# Side-chain variation at the interface of a minibinder and an SRPBCC family protein

The surface covered by the binder consisted of a β-strand near the target's N-terminus and an adjacent helical face near its C-terminus. The strand offered backbone hydrogen bonds, while the helical face presented a mixture of nonpolar, polar and charged side chains. The target was an SRPBCC family protein from Pseudomonadota, and the binder was a 72-residue minibinder. All structures and binding effects were computed rather than measured, and may be mistaken.

Target sequence: MIQRSCRIPVPLADCFALYTRLKADEYIHSDALIAPITHIEMIQGKSFNEVGDVQRITFKGGAVIDEEVLAFVPNRQFVYRGTGFSQPLLSWLDHAKGSFEFEKDGDGTLVTWRYLFYLTPGLGIGPKRLVFKAVVVDLIWNRMMTKTLVNLTQIITLRALQAGKK

Starting binder sequence: MSFMEKVRKFLAEELRKYAEETGNTNFYASIVTTHIHMLSNNTFNYTATVEIYDLDTDEFLDRLIFEKEVEA

Co-folded model of the target and the binder:
């Protein structure tokens, strides 16, 4: 499990509303370790905001991840499950669960982002867990999640100012 | 220098200081939690909780909190 948090200086309801209007490619940016998102399409549902909605994310180079909404609780929680990982090391995943949690923090919002990783059972799972933790969790996800929360804070704050909500 | 490069260099410097202050270089560090707090337009308070372990035995040695203002 990995968890990272930020405080966004935007009231809870406004922060959540602005967050739900963003697409992943607006706040998840590529770097040396993560290929850029090239395309996001709905496989099931229309807007990725109802339980059972599925979006497909395509990365440069053709790798694909499917994300399914597991929970959507206004002003509180958004939970999703990722499947179909095909990149090296990530193909060891059966699935991963991500969650965003929102809570009031004075005149702003505390946002907490969590990931849980579920490796496919089998021979050699012990050593695979160690490698996966060191490379995927502690390096790749740590870097991605930290930068993304900085981006989210900046984007949501700017859009709140433009809308007169900050 | 990018936000992530500034953070990495900050943590490395703090761990170097920890080694000097304790006289111990035989450890590894794990970032347990991170918190990002926007202070102004492009400035953030970065807080990391770091656990220190003995490199040979994996024994828990210490828990440290590092904090720095960083421009994005």
């Amino acid at each position: 499990m990995i968890q990272r948090s930020c405080r966004i200086p935007v009231p809870l309801a406004d922060c959540f509303a602005l967050y739900t209007r963003l697409k992943a490619d607006e706040y998840i940016h590529s770097d040396a370790l993560i290929a850029p998102i090239t395309h996001i399409e709905m496989i099931q549902g229309k807007s990725f905001n109802e339980v059972g909605d599925v979006q497909r994310i395509t990365f440069k180079g053709g790798a694909v991840i499917d994300e399914e909404v597991l929970a959507f609780v206004p002003n509180r929680q958004f939970v999703y499950r990722g499947t179909g990982f095909s990149q090296p090391l990530l193909s060891w995943l059966d699935h991963a669960k991500g969650s965003f949690e929102f809570e009031k923090d004075g005149d702003g919002t505390l946002v907490t982002w969590r990931y849980l990783f579920y490796l496919t059972p089998g021979l050699g799972i012990g050593p695979k867990r160690l490698v996966f933790k060191a490379v995927v969790v502690d390096l790749i996800w740590n870097r991605m999640m930290t930068k993304t929360l900085v981006n989210l804070t900046q984007i949501i704050t700017l859009r709140a100012l433009q809308a007169g909500k900050k | 220098m990018s936000f992530m490069e500034k953070v990495r260099k900050f943590l490395a410097e703090e761990l170097r200081k920890y080694a000097e202050e304790t006289g111990n270089t035989n450890f590894y560090a794990s970032i347990v939690t991170t918190h990002i707090h926007m202070l102004s337009n492009n400035t953030f308070n970065y807080t990391a909780t770091v656990e220190i372990y003995d490199l040979d035995t994996d024994e828990f040695l210490d828990r440290l909190i590092f904090e720095k203002e960083v421009e994005a």

Each variant was made from, and compared with, the best design so far, here called the working design.

## 1. Thr33→Met and His35→Ser

The predicted change in binding for Thr33→Met with His35→Ser was a decrease. In the binder's first strand, Thr33 had only grazed target Gln3 and Arg4, whereas His35 had hydrogen-bonded to target Ser5 and rested against Ser5 and Cys6. The variant could not be placed reliably. Serine may have been too short to replace histidine, although the two mutations were not separated here.

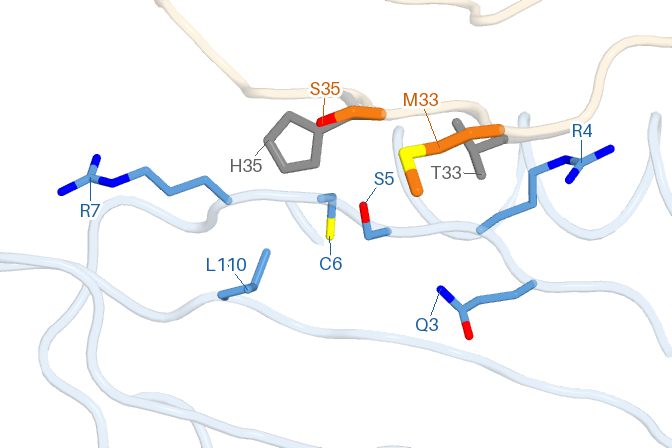
Thr33→Met and His35→Ser overlaid on the earlier pose near target Gln3 to Arg7, with old side chains gray, new ones orange and target residues blue. Here and below, any dashes link polar atoms that lie close in one sampled model; the text follows the consensus of the predictions, so the two can differ.

## 2. Ile36→Asn

Ile36→Asn on the binder took predicted binding far below that of the working design. Ile36 had paired its backbone with target Ser5 and Arg7 while its side chain lay against Cys6, Thr146 and Val150, spanning the target's strand and helical face. No dependable pose emerged, but a polar amide was probably costly to bury in this largely nonpolar site.

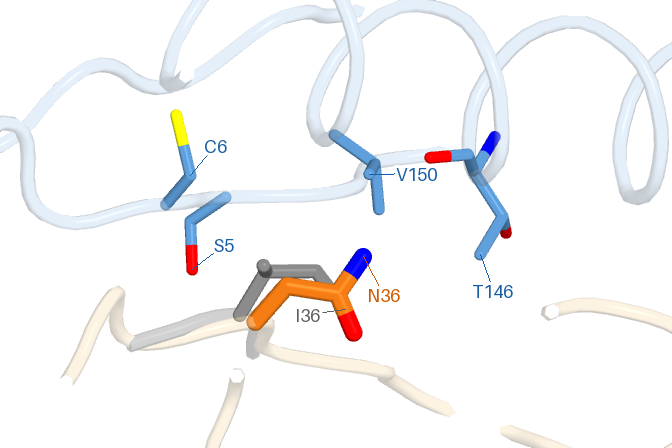
Ile36→Asn overlaid on the earlier pose, with target Ser5, Cys6, Thr146 and Val150.

## 3. Met38→Trp

One change was made to the binder, Met38→Trp, and the computed outcome was a steep decline in binding. Further along the first strand, Met38 had nestled among target Pro9, Thr153, Gln154 and Thr157. The variant's placement was uncertain, though a rigid indole plausibly could not fit where flexible methionine had.

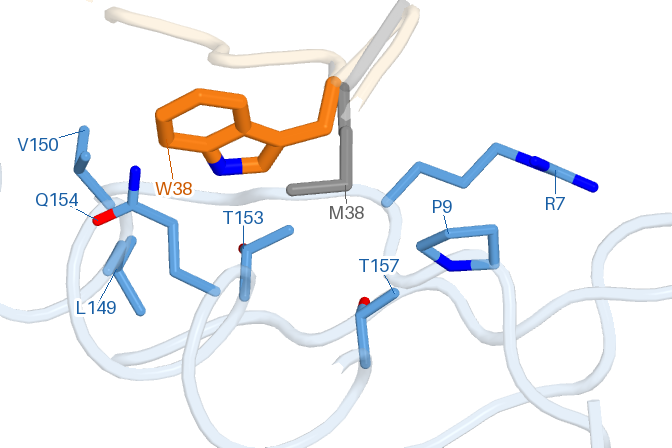
Met38→Trp superimposed on the earlier pose near target Pro9, Thr153, Gln154 and Thr157.

## 4. Ile36→Phe

The Ile36→Phe variant was predicted to lose much of its affinity, and its position on the target was unresolved. Phenylalanine preserved the nonpolar character facing target Cys6, Thr146 and Val150 but added bulk. Taken with the asparagine result, this suggested that the site selected for shape as well as hydrophobicity.

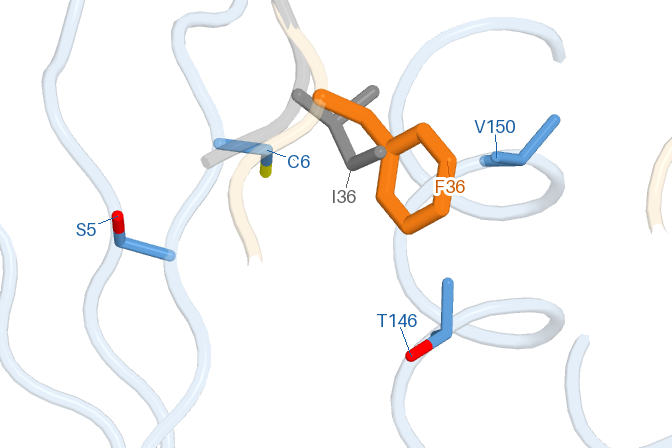
Ile36→Phe superimposed on the earlier pose beside target Cys6, Thr146 and Val150.

## 5. Ile36→Val and Phe44→Pro

For Ile36→Val with Phe44→Pro, modelled binding showed a large decrease. Phe44, in the binder's second strand, had covered target Val150, Thr153 and Gln154. Proline removed both that ring and a backbone NH, while valine shortened binder residue 36 by a carbon. Lost packing and a disturbed strand were both plausible, but there was no reliable pose and neither mutation could be singled out.

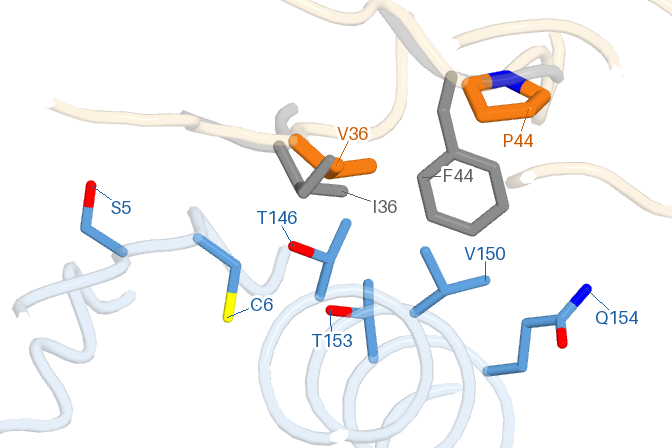
Ile36→Val and Phe44→Pro on the earlier pose, with target Cys6, Thr146, Val150, Thr153 and Gln154.

## 6. His37→Asp

His37→Asp raised predicted binding above that of the working design. This first-strand position made only marginal contact with target Arg7, both before and after, so direct contacts did not explain the gain. Longer-range attraction between the carboxylate and the arginine was one possibility. Asp37 was carried forward.

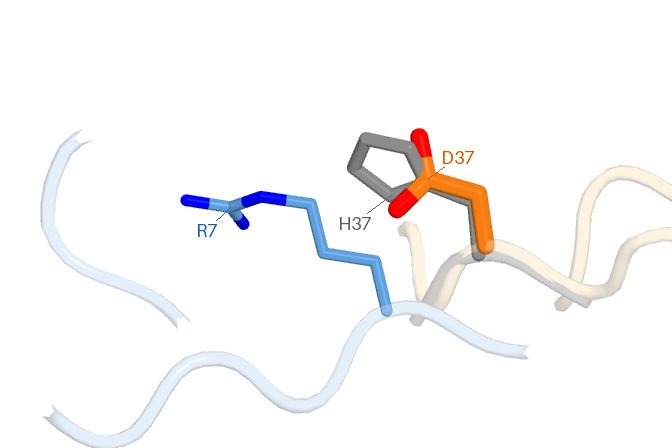
His37→Asp beside target Arg7.

## 7. Phe3→Tyr and Ser30→Glu

The binder received Phe3→Tyr and Ser30→Glu, and the expected result was a sharp decline in binding. Phe3, in the binder's helix, had leaned on target Val150, and Ser30, in its first strand, had hydrogen-bonded to target Lys133. The new arrangement was unclear. Either a hydroxyl in nonpolar surroundings or an overlong side chain at position 30 could have been responsible.

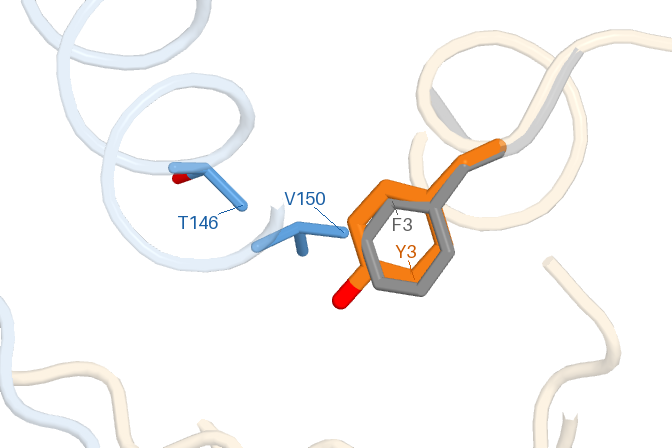
Phe3→Tyr overlaid on the earlier pose near target Thr146 and Val150.

## 8. Ala29→Ile and Asn42→Leu

The variant carrying Ala29→Ile and Asn42→Leu was computed to bind far more weakly, with no trustworthy pose. Binder Ala29, in the first strand, had made no persistent target contact, and loop residue Asn42 had merely brushed target Gln154. These sparse contacts left the loss unexplained, although an effect on the binder's own fold was conceivable.

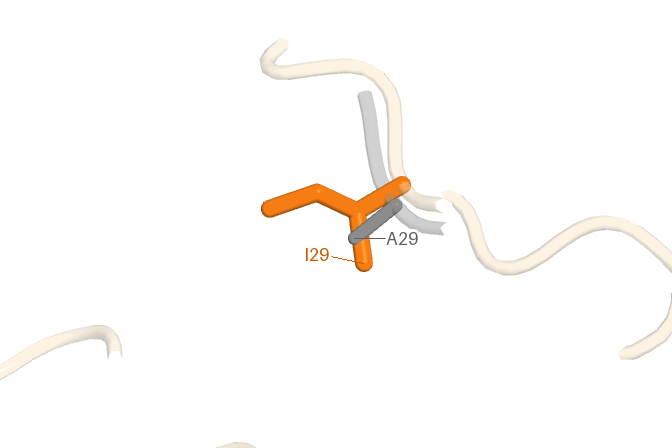
Ala29→Ile on the earlier pose, with no target residue near enough to draw.

## 9. Met4→Ile and Asp37→Pro

The predicted effect of Met4→Ile with Asp37→Pro was a large decrease in binding. From the binder's helix, Met4 had stretched across target Arg143, Thr146 and Lys147, while Asp37 had lain at the fringe of target Arg7. The variant's contacts could not be established. Branched isoleucine may have lacked methionine's reach, or proline may have distorted the strand between binder Ile36 and Met38.

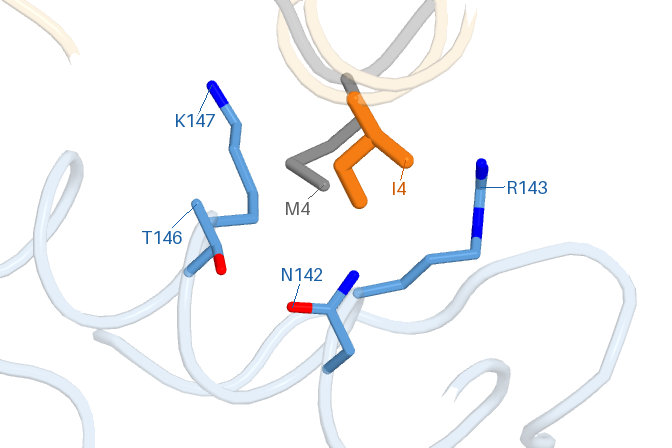
Met4→Ile superimposed on the earlier pose, with target Asn142, Arg143, Thr146 and Lys147.

## 10. Arg8→Glu and Val32→Ala

Arg8→Glu and Val32→Ala together lifted modelled binding far above that of the working design. Arg8, in the binder's helix, had lacked a steady target partner, whereas Glu8 formed a salt bridge with target Arg143. In the first strand, Ala32 kept valine's backbone hydrogen bond to target Arg4, and binder Thr34 gained a hydrogen bond to the same arginine. Charge reversal offered a natural explanation, though its share of the gain was not isolated. Both mutations entered the working design.

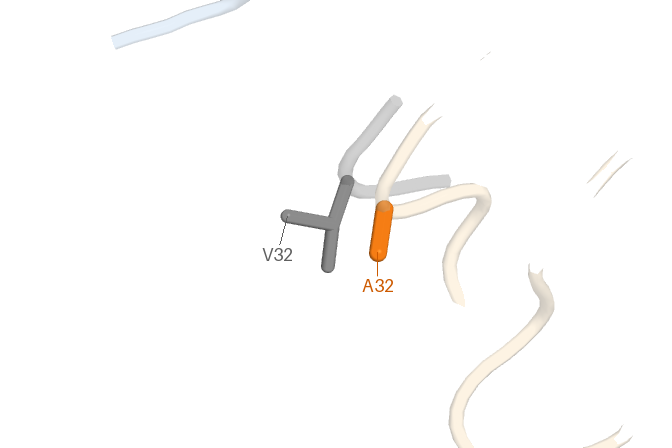
Val32→Ala, with no target residue close enough to be shown.

## 11. His35→Ser

A single mutation, His35→Ser, was introduced, and the computed outcome was a large decline in binding. Histidine had hydrogen-bonded to target Ser5 and lain along Ser5, Cys6 and Arg7, but serine scarcely reached Ser5. Binder Thr34 also lost its hydrogen bond to target Arg4. Now tested alone, the mutation indicated that a small hydroxyl could not supply the imidazole's combination of reach, surface and polarity.

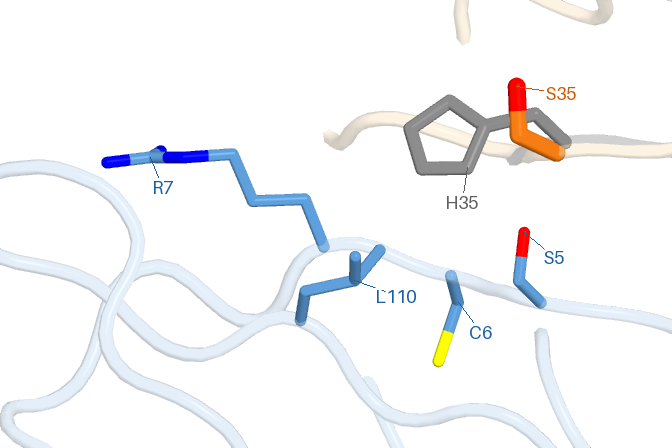
His35→Ser with target Ser5, Cys6, Arg7 and Leu110.

## 12. Phe3→Gln and Ser30→Thr

The variant with Phe3→Gln and Ser30→Thr was expected to lose a great deal of affinity. Binder Gln3 only skimmed target Val150, while residue 30 stayed marginal to target Lys133 and Asp138. Binder Tyr46 gained contact with target Thr146, but Ile31, Thr34 and Met38 lost interactions with target Arg4, Ser5 and Gln154, respectively. Removing the aromatic ring may have loosened the wider interface, although threonine could also have contributed.

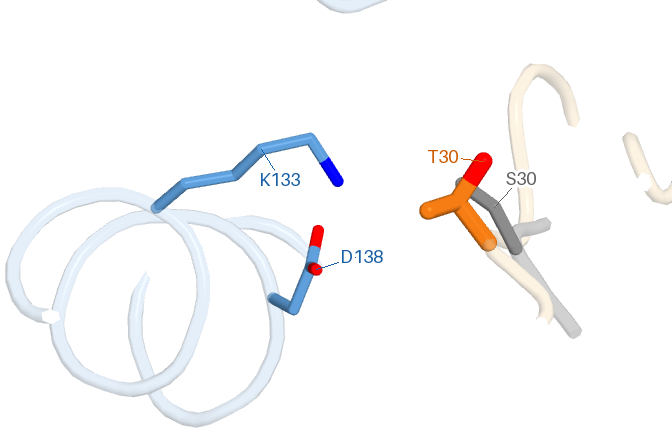
Ser30→Thr near target Lys133 and Asp138.

## 13. Asn41→Ser

For Asn41→Ser, essentially no change in binding was predicted. This binder loop residue hydrogen-bonded to target Gln154 through its backbone in both designs, which probably explained why one small polar side chain could replace another. The working design retained Asn41.

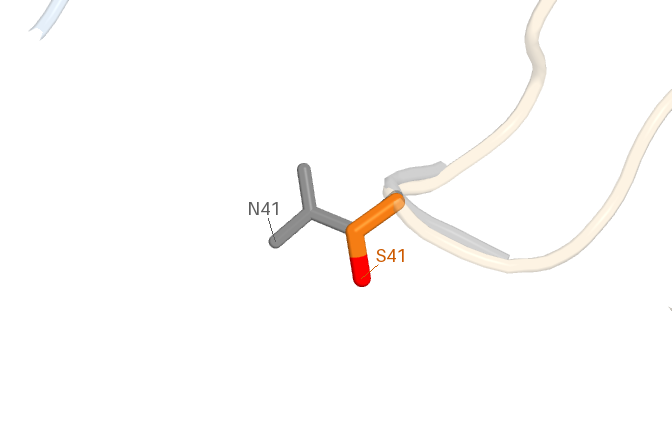
Asn41→Ser, with no target residue within drawing distance.

## 14. Glu8→Gln and Met38→Asn

Glu8→Gln and Met38→Asn sent computed binding far below that of the working design, and the binder adopted a different pose. The salt bridge to target Arg143 disappeared, with Gln8 lying against target Pro74 instead. Asn38 kept none of methionine's contacts with target Pro9, Thr153, Gln154 and Thr157. Losing a charge pair and a nonpolar anchor together probably left too little to hold the original orientation.

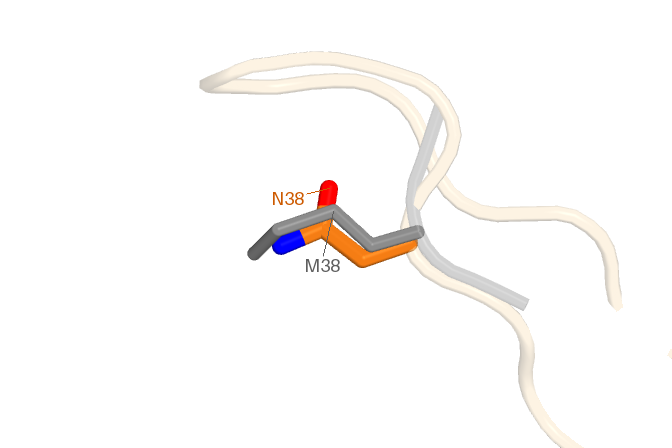
Met38→Asn with the old binder overlaid on the new pose and no target residue near enough to draw.

## 15. Thr34→Glu and Asn41→Ser

The binder was altered by Thr34→Glu and Asn41→Ser, and predicted binding declined steeply. In the first strand, Glu34 kept the backbone pairing with target Ser5, formed a salt bridge with Arg4 and hydrogen-bonded to Thr146. However, threonine's additional bond to Ser5 was lost, as was the bond from binder residue 41 to target Gln154. Binder Ile31 and Ile36 also drew away from target Arg4 and Thr146, respectively. Since Asn41→Ser alone had been neutral, glutamate was the likelier cause, apparently gaining polar contacts at the expense of overall fit.

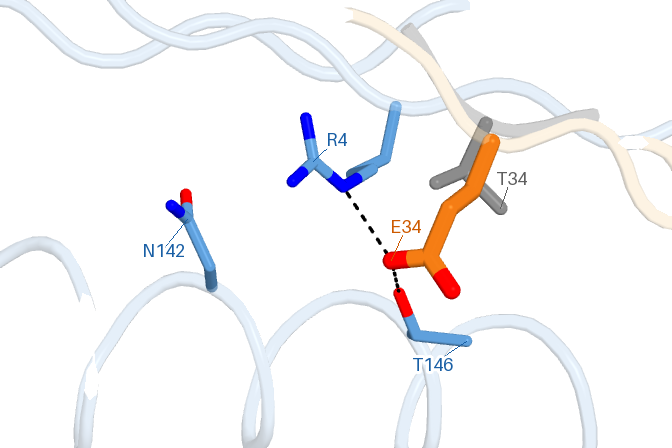
Thr34→Glu with target Arg4, Asn142 and Thr146.

## 16. Ser30→Asp and Asn41→Leu

The variant combining Ser30→Asp and Asn41→Leu was predicted to gain affinity. Binder Asp30 turned a glancing contact with target Lys133 into a salt bridge, despite the like charge of target Asp138 nearby. Leu41 preserved the loop's backbone bond to target Gln154 and added packing against Gln154 and Leu158. Either addition, or both, seemingly outweighed the loss of the hydrogen bond between binder Thr34 and target Arg4. Both mutations were carried forward.

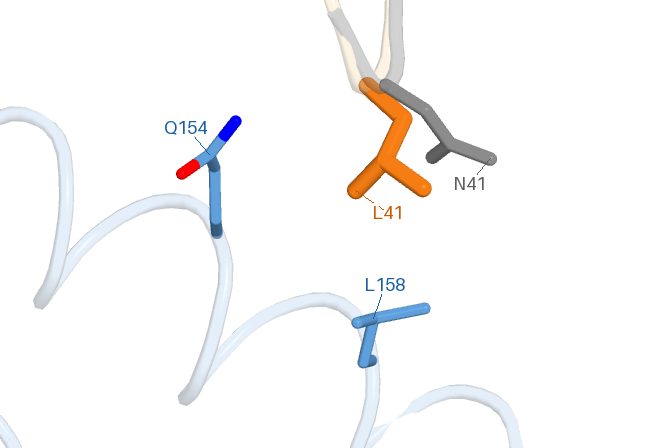
Asn41→Leu beside target Gln154 and Leu158.

## 17. Leu41→Ile and Asn42→Tyr

The modelled change in binding for Leu41→Ile with Asn42→Tyr was negligible. In the binder's loop, Ile41 reproduced leucine's contacts with target Gln154 and Leu158, and Tyr42 remained as peripheral to Gln154 as asparagine had been. Either aliphatic isomer appeared to serve, and the working design was unchanged.

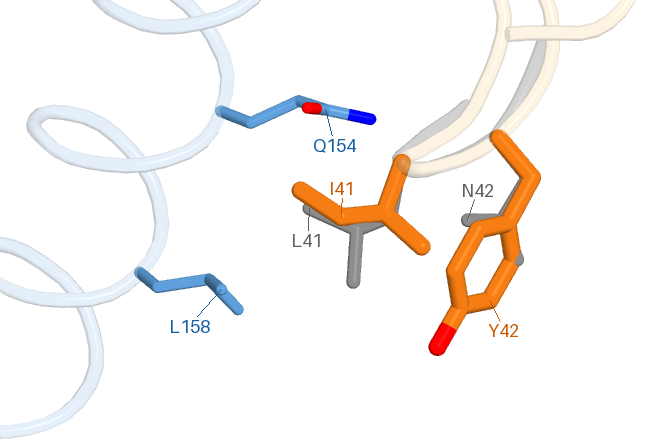
Leu41→Ile and Asn42→Tyr near target Gln154 and Leu158.

## 18. Phe3→Leu and Glu8→Pro

Phe3→Leu and Glu8→Pro lowered predicted binding relative to the working design. Binder Leu3 still met target Val150, but Pro8 gave up the salt bridge to target Arg143, and binder Leu41 lost its packing against target Gln154. The missing charge and proline's tendency to disturb helices were plausible causes, though a cost from the smaller residue at position 3 could not be excluded.

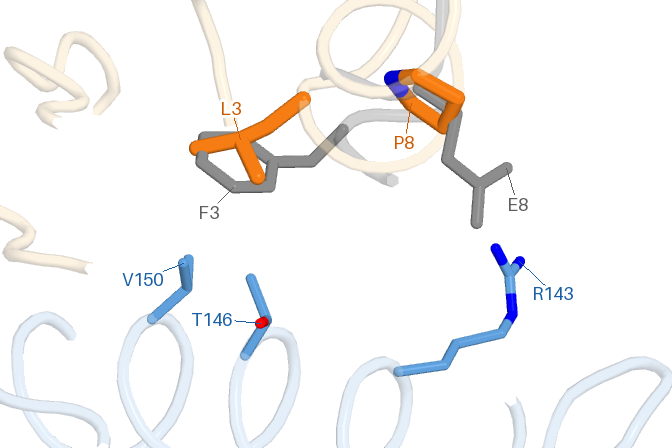
Phe3→Leu and Glu8→Pro with target Arg143, Thr146 and Val150.

## The final design and the preferences of the target

The best design was variant 16, which carried Arg8→Glu, Ser30→Asp, Val32→Ala, His37→Asp and Asn41→Leu. It was predicted to bind far better than the starting design, and its interface was modelled with confidence.

Final binder sequence: MSFMEKVEKFLAEELRKYAEETGNTNFYADIATTHIDMLSLNTFNYTATVEIYDLDTDEFLDRLIFEKEVEA

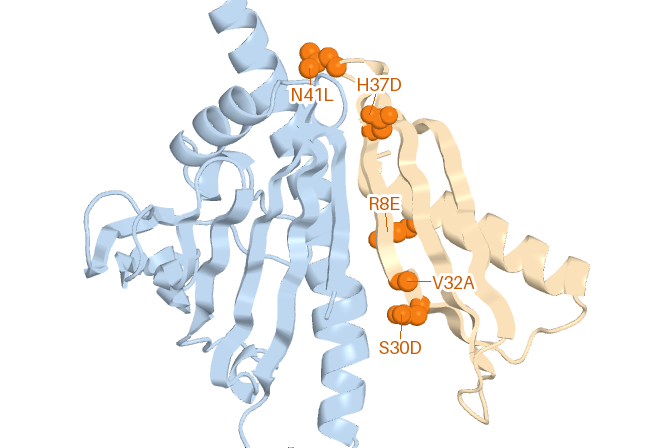
The whole final complex, with the target pale blue, the binder pale orange and side chains that differ from the start as orange spheres.

The predictions favored a binder strand paired with target Ser5 and Arg7 through the backbones of Thr34 and Ile36, with Ile31 against target Arg4 and His35 supplying both a hydrogen bond and a broad contact. Beside this strand, they favored well-fitted nonpolar side chains: binder Phe3, Ile36 and Phe44 around target Val150, Met4 across target Arg143, Thr146 and Lys147, and flexible Met38 between target Pro9 and the helical face.

At the margins, the better-ranked designs placed acidic binder residues near basic target residues, with Glu8 at Arg143, Asp30 at Lys133 and, more loosely, Asp37 near Arg7. Leucine or isoleucine at binder position 41 extended the packing to target Leu158. Of the retained mutations, only His37→Asp was tested alone.

The predictions argued most directly against a polar or aromatic residue at binder position 36, a bulky ring at 38 and a short side chain at 35. Evidence from paired mutations also weighed against glutamate at 34, added polarity at 3, and proline within the contacting helix or strands. New polar contacts appeared worthwhile only when the strand pairing and the neighboring nonpolar packing were largely preserved.